Substitutions in a nanobody against HesB

The target was the Fe-S cluster assembly protein HesB from Bacilli, or possibly one domain of it: MNITNEAIDFMKDALVEEEIKSVRICTEAGCCGPTLGLIVAAPEATDDVKDFNGLTFAVANDAEAMAENVTLDVESTEDGVSLVLRGLQQTC

The starting nanobody, numbered sequentially like the target, was: QVQLQESGGGLVQAGGSLRLSCAASGIISGLSRWAWYRQTPGKQRERIAIISSGGRTRYVDSVKGRFTISRDDAKNTMYLQMNSLIPEDTAVYYCNLITAEYFTFQKFWGRGTQVTVSS

Co-folded model of the target and the binder:
């Protein structure tokens, strides 16, 4: 899984002065089968964990295959800025 | 959809006080972090105060002791109490909100409110 510097900075900005300094990529149910989600949570024992200068980023073991070629990025809209997952394959 | 609206800006004499407000329209759920930014012409926007979901605050040195950020979650509103104002505080002040709920992080900006401090 690739993560842009902009996405790292956004997540760090969101968690300034929070007790939890970690985000977790996990699988979740979607309308077309499993998809990826991002939550503010501590890493679990089997997660693939990386540190980005004070941000802990965890990928759940069962999400690794789906996340392999996915990029976590930011996207500007007229209403603001959002984290987005680019390259996520969906079959519907 | 969250939209932010600042109020309380204006012209004030040096040594005076202002209170800025920022109200969010729409539903805020999950983690929420509010901040005040300010910008002078030709400079980068500067984050001057933060308040976390748990109510912990951080300030830049230039405003520490003079400015107080607060939040009222029942009203979906953030405040900035600005005391002992100096001409260097003249800027456009922007409200900033980051939300983090299941499946998404989103950042919102207000349109800004002008604060002008005359000597």
């Amino acid at each position: 899984m690739n993560i842009t510097n902009e996405a790292i900075d956004f997540m760090k900005d969101a968690l300034v002065e929070e007790e939890i300094k970690s985000v977790r990529i996990c699988t979740e149910a979607g309308c077309c089968g499993p998809t990826l989600g991002l939550i503010v949570a501590a890493p679990e024992a089997t997660d693939d964990v990386k540190d980005f200068n004070g941000l802990t980023f965890a990928v759940a073991n069962d999400a690794e295959a789906m996340a392999e070629n996915v990029t976590l990025d930011v996207e500007s809209t007229e209403d603001g800025v959002s984290l987005v997952l680019r390259g996520l394959q969906q079959t519907c | 959809q969250v939209q932010l609206q600042e109020s309380g800006g204006g012209l004030v004499q040096a040594g005076g006080s202002l209170r800025l407000s920022c109200a969010a329209s729409g539903i805020i759920s999950g983690l929420s972090r509010w901040a005040w930014y300010r910008q002078t012409p030709g400079k980068q926007r500067e984050r001057i105060a933060i308040i976390s979901s748990g109510g912990r605050t951080r300030y830049v040195d230039s405003v520490k002791g003079r400015f107080t950020i607060s939040r009222d979650d029942a009203k979906n509103t953030m405040y900035l109490q600005m005391n002992s104002l100096i001409p260097e505080d003249t800027a456009v002040y922007y409200c900033n909100l980051i939300t983090a709920e299941y499946f998404t992080f989103q950042k919102f900006w207000g349109r800004g409110t002008q604060v002008t401090v005359s000597s």

Every structure and binding outcome here came from a computer prediction, and none was measured at the bench.

1. We begin with p.Ile98Val in CDR3, which was predicted to weaken binding. The binder's Ile98 had rested against Phe10, Asp13 and Ala14 on a target helix. Valine, one carbon smaller, reached only Ala14, so it was probably too short to cover that surface. The starting design remained the running best.

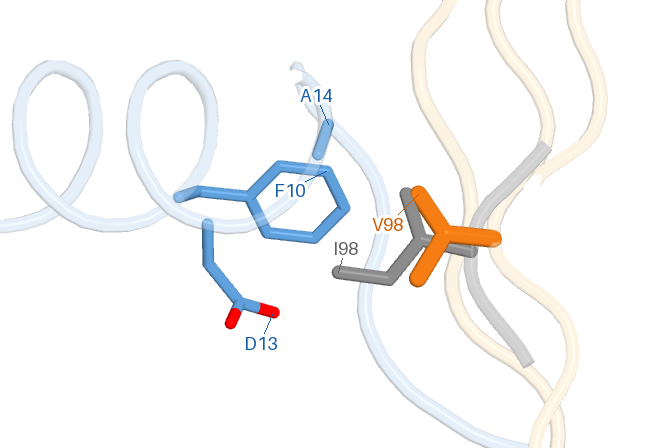
p.Ile98Val beside target Phe10, Asp13 and Ala14, with the old side chain gray, the new one orange and target residues blue. Dashes in these pictures mark polar contacts in a single prediction; the text follows the consensus of the predictions, so the two can differ.

2. Pairing p.Ile50Phe in CDR2 with p.Phe105Trp in CDR3 left predicted binding about the same. Phe50 touched target Glu17 as well as Val16. Trp105 stayed among the target's Phe10, Met11, Ala14, Leu38, Val40 and Leu83, and added Leu15 and Val23. But the binder's Ser52 and Ser53 each lost a hydrogen bond, perhaps cancelling the extra packing. Neither substitution was kept.

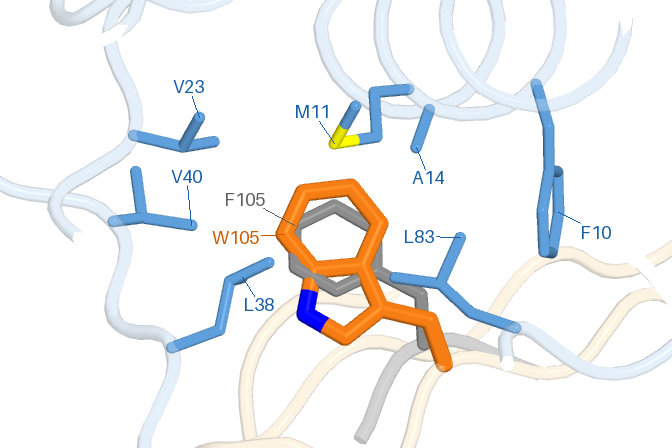
p.Phe105Trp among target Phe10, Met11, Val23, Leu38, Val40 and Leu83.

3. The variant with p.Leu31Asn in CDR1 and p.Arg56Gln in CDR2 was disfavored by the calculation and dropped. Leu31 had leaned on target Glu18, whereas asparagine found no lasting partner. Arg56 had hydrogen-bonded to the backbone of target Glu17 and formed a salt bridge with Glu19; neutral glutamine merely grazed Glu17. Either loss could have loosened the hold on this acidic loop.

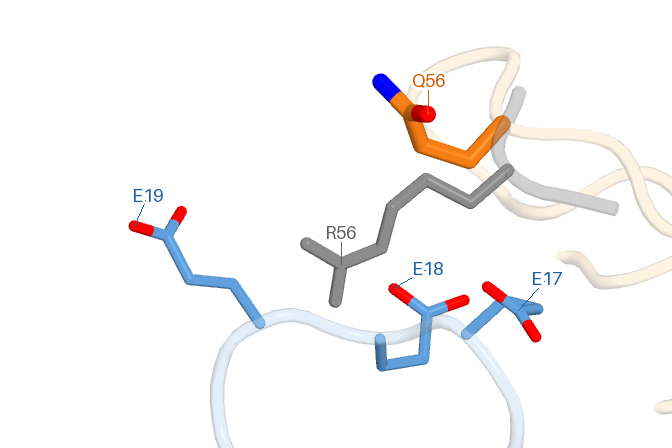
p.Arg56Gln beside target Glu17, Glu18 and Glu19.

4. With p.Thr104Val in CDR3, predicted binding was essentially unchanged. The substitution traded a hydroxyl for a methyl on a side chain of similar shape. Neither residue made a persistent contact with the target in this background, so there seemed little to gain or lose, and threonine stayed.

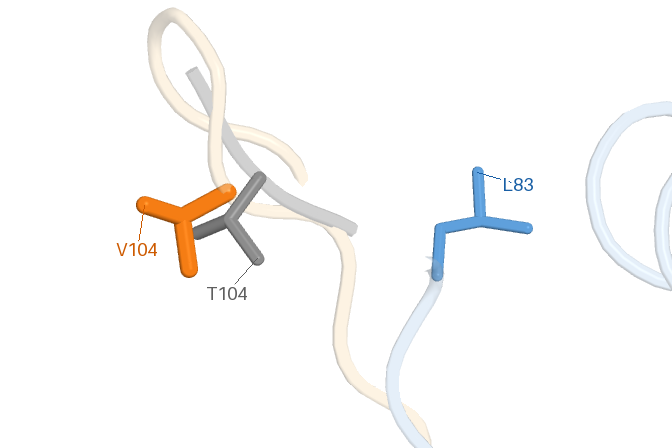
p.Thr104Val near target Leu83.

5. Next came p.Phe105Ser, predicted to weaken binding greatly. The binder's phenylalanine had sat in a hydrophobic pocket between the target's helix and strands, with its backbone hydrogen-bonded to that of target Leu83. The serine variant could not be placed reliably, so we have no new contacts to inspect. A small polar side chain presumably left the pocket unfilled, and Phe105 was retained.

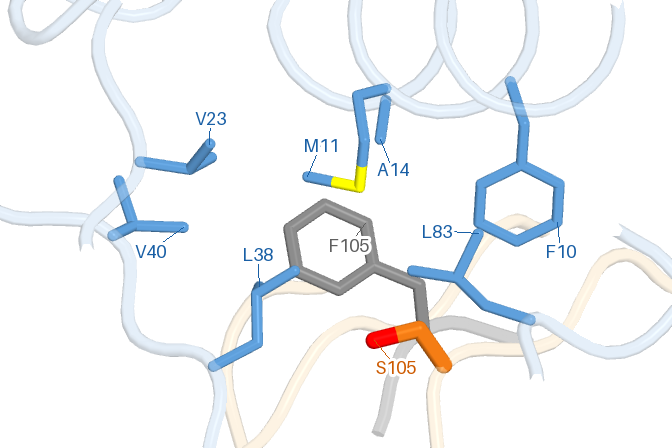
p.Phe105Ser with target Phe10, Met11, Ala14, Leu38, Val40 and Leu83.

6. Back in the earlier part of CDR3, p.Ile98Leu was disfavored by the calculation and set aside. Leucine still touched target Asp13 and Ala14 but, like valine, missed Phe10. Since leucine and isoleucine are the same size, the suggestion was that reaching this ring depended on branching as well as length.

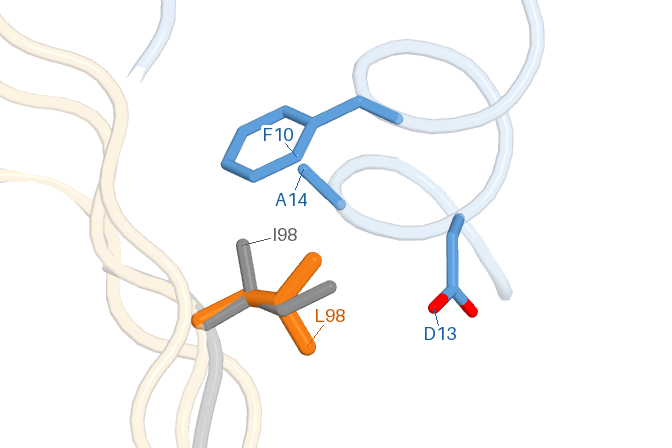
p.Ile98Leu beside target Phe10, Asp13 and Ala14.

7. Together, p.Leu31Gly and p.Arg56Tyr were predicted to weaken binding severely, and no trustworthy arrangement of the complex emerged. Glycine removed the side chain that had met target Glu18 and may have made CDR1 more flexible, while tyrosine removed the charge that had paired with target Glu19. This variant alone could not separate those effects. The starting design was still the running best.

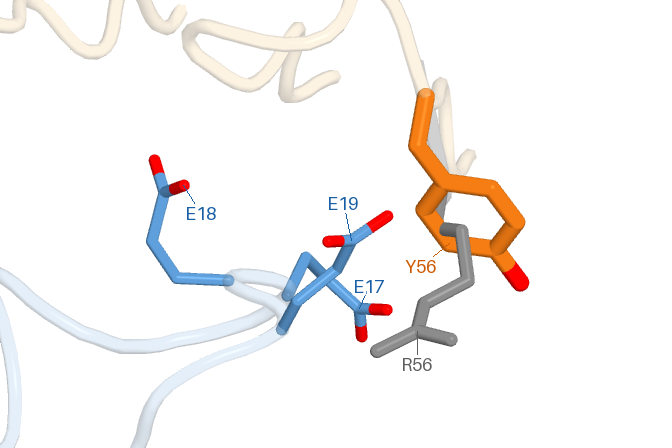
p.Arg56Tyr with target Glu17, Glu18 and Glu19.

8. Two CDR3 substitutions, p.Phe103His and p.Gln106Thr, were predicted to strengthen binding. Histidine preserved the ring's contacts with target Glu28 and Gly37. Gln106 had only brushed the target, but threonine lay against its Gly80 and hydrogen-bonded to its Ser82. The binder's Thr104 also gained a hydrogen bond to the backbone of target Leu83. A closer fit along that strand was a plausible explanation, though neither substitution was tested alone. This variant became the running best.

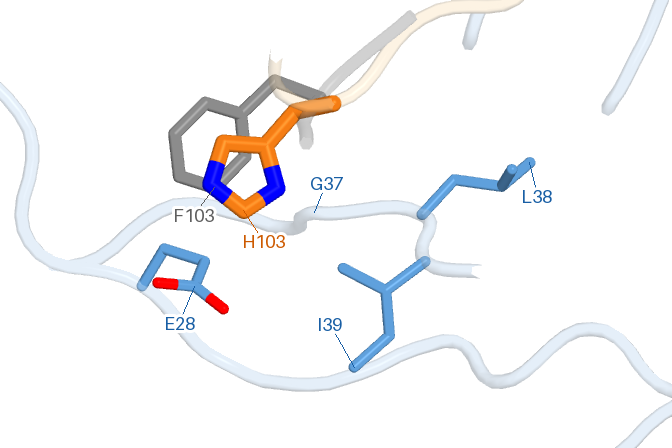
p.Phe103His beside target Glu28, Gly37, Leu38 and Ile39.

9. On that background, p.Leu31Phe was strongly favored by the calculation. Where leucine had touched only target Glu18, phenylalanine also reached Ala14 and Val40. The larger ring seemed to extend the hydrophobic interface at the edge of the pocket holding the binder's Phe105. Other contacts shifted, including the loss of a hydrogen bond from binder Ser53 to target Glu18. Phe31 joined the running best.

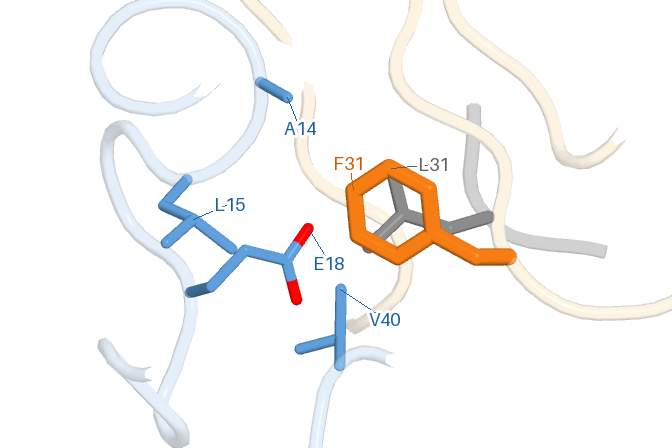
p.Leu31Phe among target Ala14, Leu15, Glu18 and Val40.

10. Returning to CDR2, p.Arg56Asn made no appreciable difference to predicted binding. Asparagine gave up the salt bridge with target Glu19, but stayed against Glu17 and hydrogen-bonded to its backbone. One polar interaction may have stood in for another. The running best kept arginine.

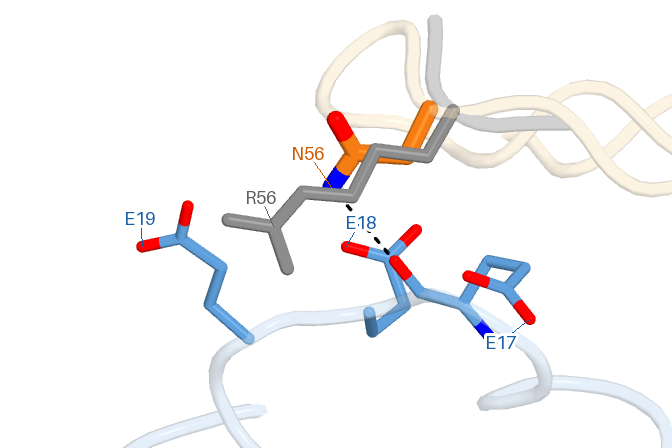
p.Arg56Asn beside target Glu17, Glu18 and Glu19.

11. The CDR3 pair p.Glu101Ile and p.Tyr102Gly was predicted to strengthen binding. Neither position steadily touched the target in the running best or in this variant, so the contacts did not explain the gain. Removing a negative charge near an acidic target, or letting the loop turn more easily, were only possibilities. Both substitutions were carried forward.

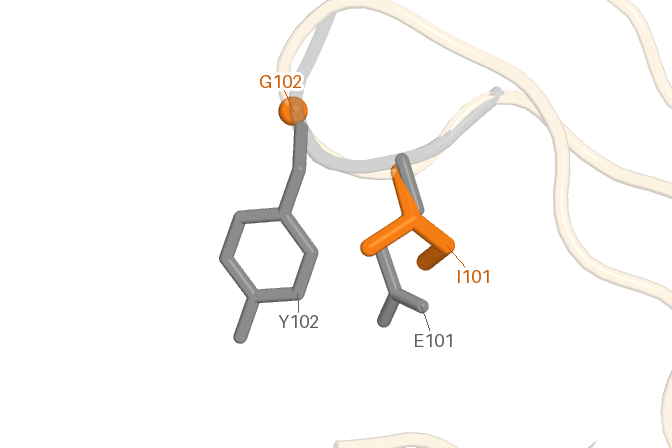
p.Glu101Ile and p.Tyr102Gly, with no target residue near enough to be drawn.

12. Combining p.Arg33Phe in CDR1 with p.Ser53Asp in CDR2 was disfavored by the calculation. Arg33 had held target Asp13 through a salt bridge and a hydrogen bond to its backbone. Phenylalanine lost both and lay against target Ala14 and Val16. Asp53 kept its backbone hydrogen bond to target Glu18, but brought two negative charges together. Either change could have been costly, and neither was adopted.

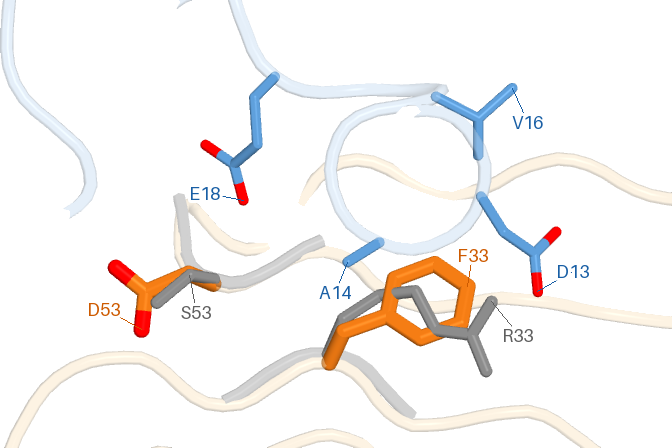
p.Arg33Phe and p.Ser53Asp with target Asp13, Ala14, Val16 and Glu18.

13. For p.Ala100Ile with p.Thr106Ser, both in CDR3, the prediction was weaker binding. Ala100 had lacked a regular partner, and isoleucine only skimmed target Leu38. Ser106 preserved the hydrogen bond to target Ser82 but no longer nestled against it. The missing methyl might have mattered, as might the added bulk at binder position 100. The running best stood.

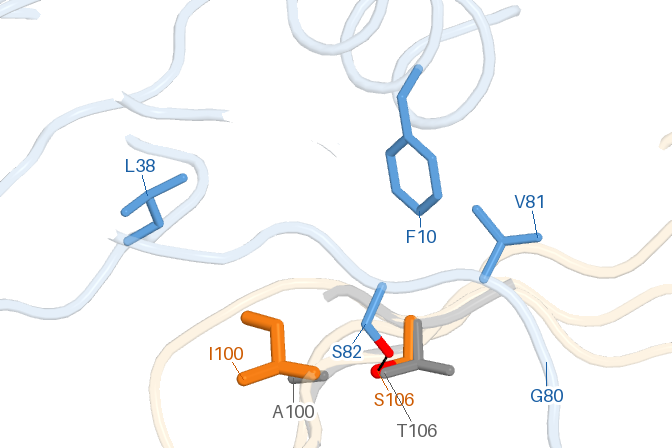
p.Ala100Ile and p.Thr106Ser with target Phe10, Leu38, Gly80, Val81 and Ser82.

14. Tried alone, p.Arg56Tyr was roughly neutral in the calculation and was not kept. In the running best, arginine touched just target Glu17; tyrosine did the same and also met Glu19, with a hydrogen bond. That tolerance pointed toward p.Leu31Gly, or the combination, as the trouble in variant 7, although the background had since changed.

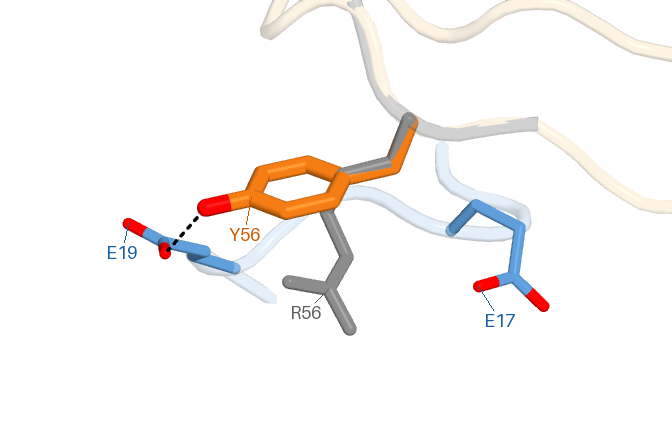
p.Arg56Tyr beside target Glu17 and Glu19.

15. The variant carrying p.Gly54Gln in CDR2 and p.Lys107Pro in CDR3 was heavily disfavored by the calculation and discarded. Gln54 made hydrogen bonds to target Glu18 and Glu19, where glycine had offered almost nothing. Lys107, however, had lain against target Phe10, formed a salt bridge with Asp13 and paired its backbone with that of Val81. Proline, with neither a charge nor a backbone NH, touched only target Ser82. Those losses likely outweighed the gains.

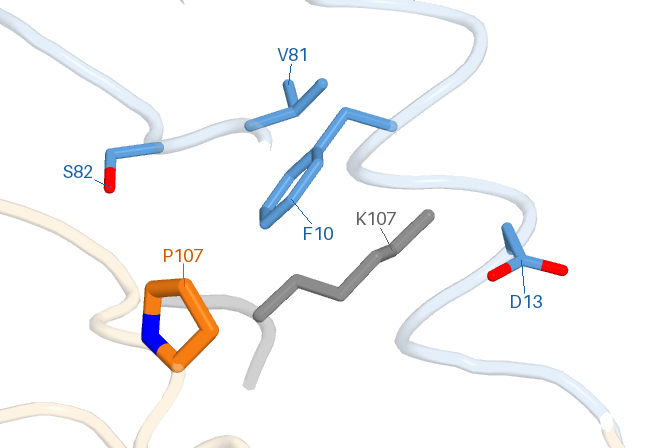
p.Lys107Pro with target Phe10, Asp13, Val81 and Ser82.

16. Putting p.Ile98Phe together with p.Thr106Ser was predicted to weaken binding, leaving the running best unchanged. Phe98 still met target Phe10, Asp13 and Ala14, and Ser106 kept both interactions with target Ser82, so the direct contacts offered no explanation. The binder's Arg33 lost its packing against the helix, hinting at crowding by the ring, but the serine, shared with variant 13, could also have contributed.

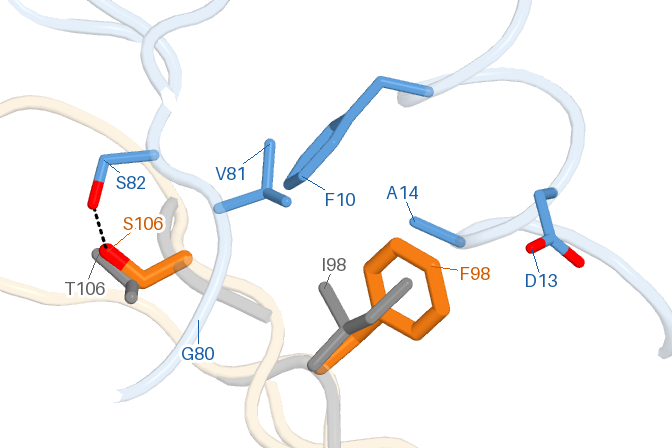
p.Ile98Phe and p.Thr106Ser with target Phe10, Asp13, Ala14 and Ser82.

The best design overall was therefore variant 11, carrying p.Leu31Phe, p.Glu101Ile, p.Tyr102Gly, p.Phe103His and p.Gln106Thr. It was predicted to bind far better than the starting nanobody, with a confidently modelled interface.

Its sequence was: QVQLQESGGGLVQAGGSLRLSCAASGIISGFSRWAWYRQTPGKQRERIAIISSGGRTRYVDSVKGRFTISRDDAKNTMYLQMNSLIPEDTAVYYCNLITAIGHTFTKFWGRGTQVTVSS

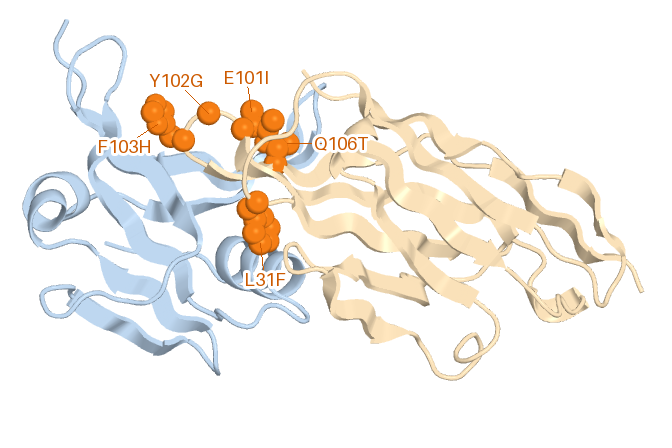
The whole final complex, with the target pale blue, the binder pale orange and side chains that differ from the start as orange spheres.

So what did this target want? The predictions favored large hydrophobic side chains against its helix and the adjoining pocket. That meant an aromatic ring at binder position 105, isoleucine at 98, and phenylalanine at 31, the only substitution to bring a gain by itself.

Along the target's strands, the favored design paired the backbones of binder His103, Phe105 and Lys107 with target Leu38, Leu83 and Val81, respectively, while binder Thr106 hydrogen-bonded to target Ser82. It also met acidic residues with positive charge: binder Arg33, Arg47 and Lys107 around target Asp13, and binder Arg58 at target Glu17. Binder position 56 was more forgiving, accepting asparagine or tyrosine.

The clearest things to avoid in the binder, according to the predictions, were serine at 105 and valine or leucine at 98. With less certainty, because the evidence came from paired substitutions, they also argued against a small or polar residue at 31, losing arginine at 33, an acid at 53, serine at 106 and proline at 107.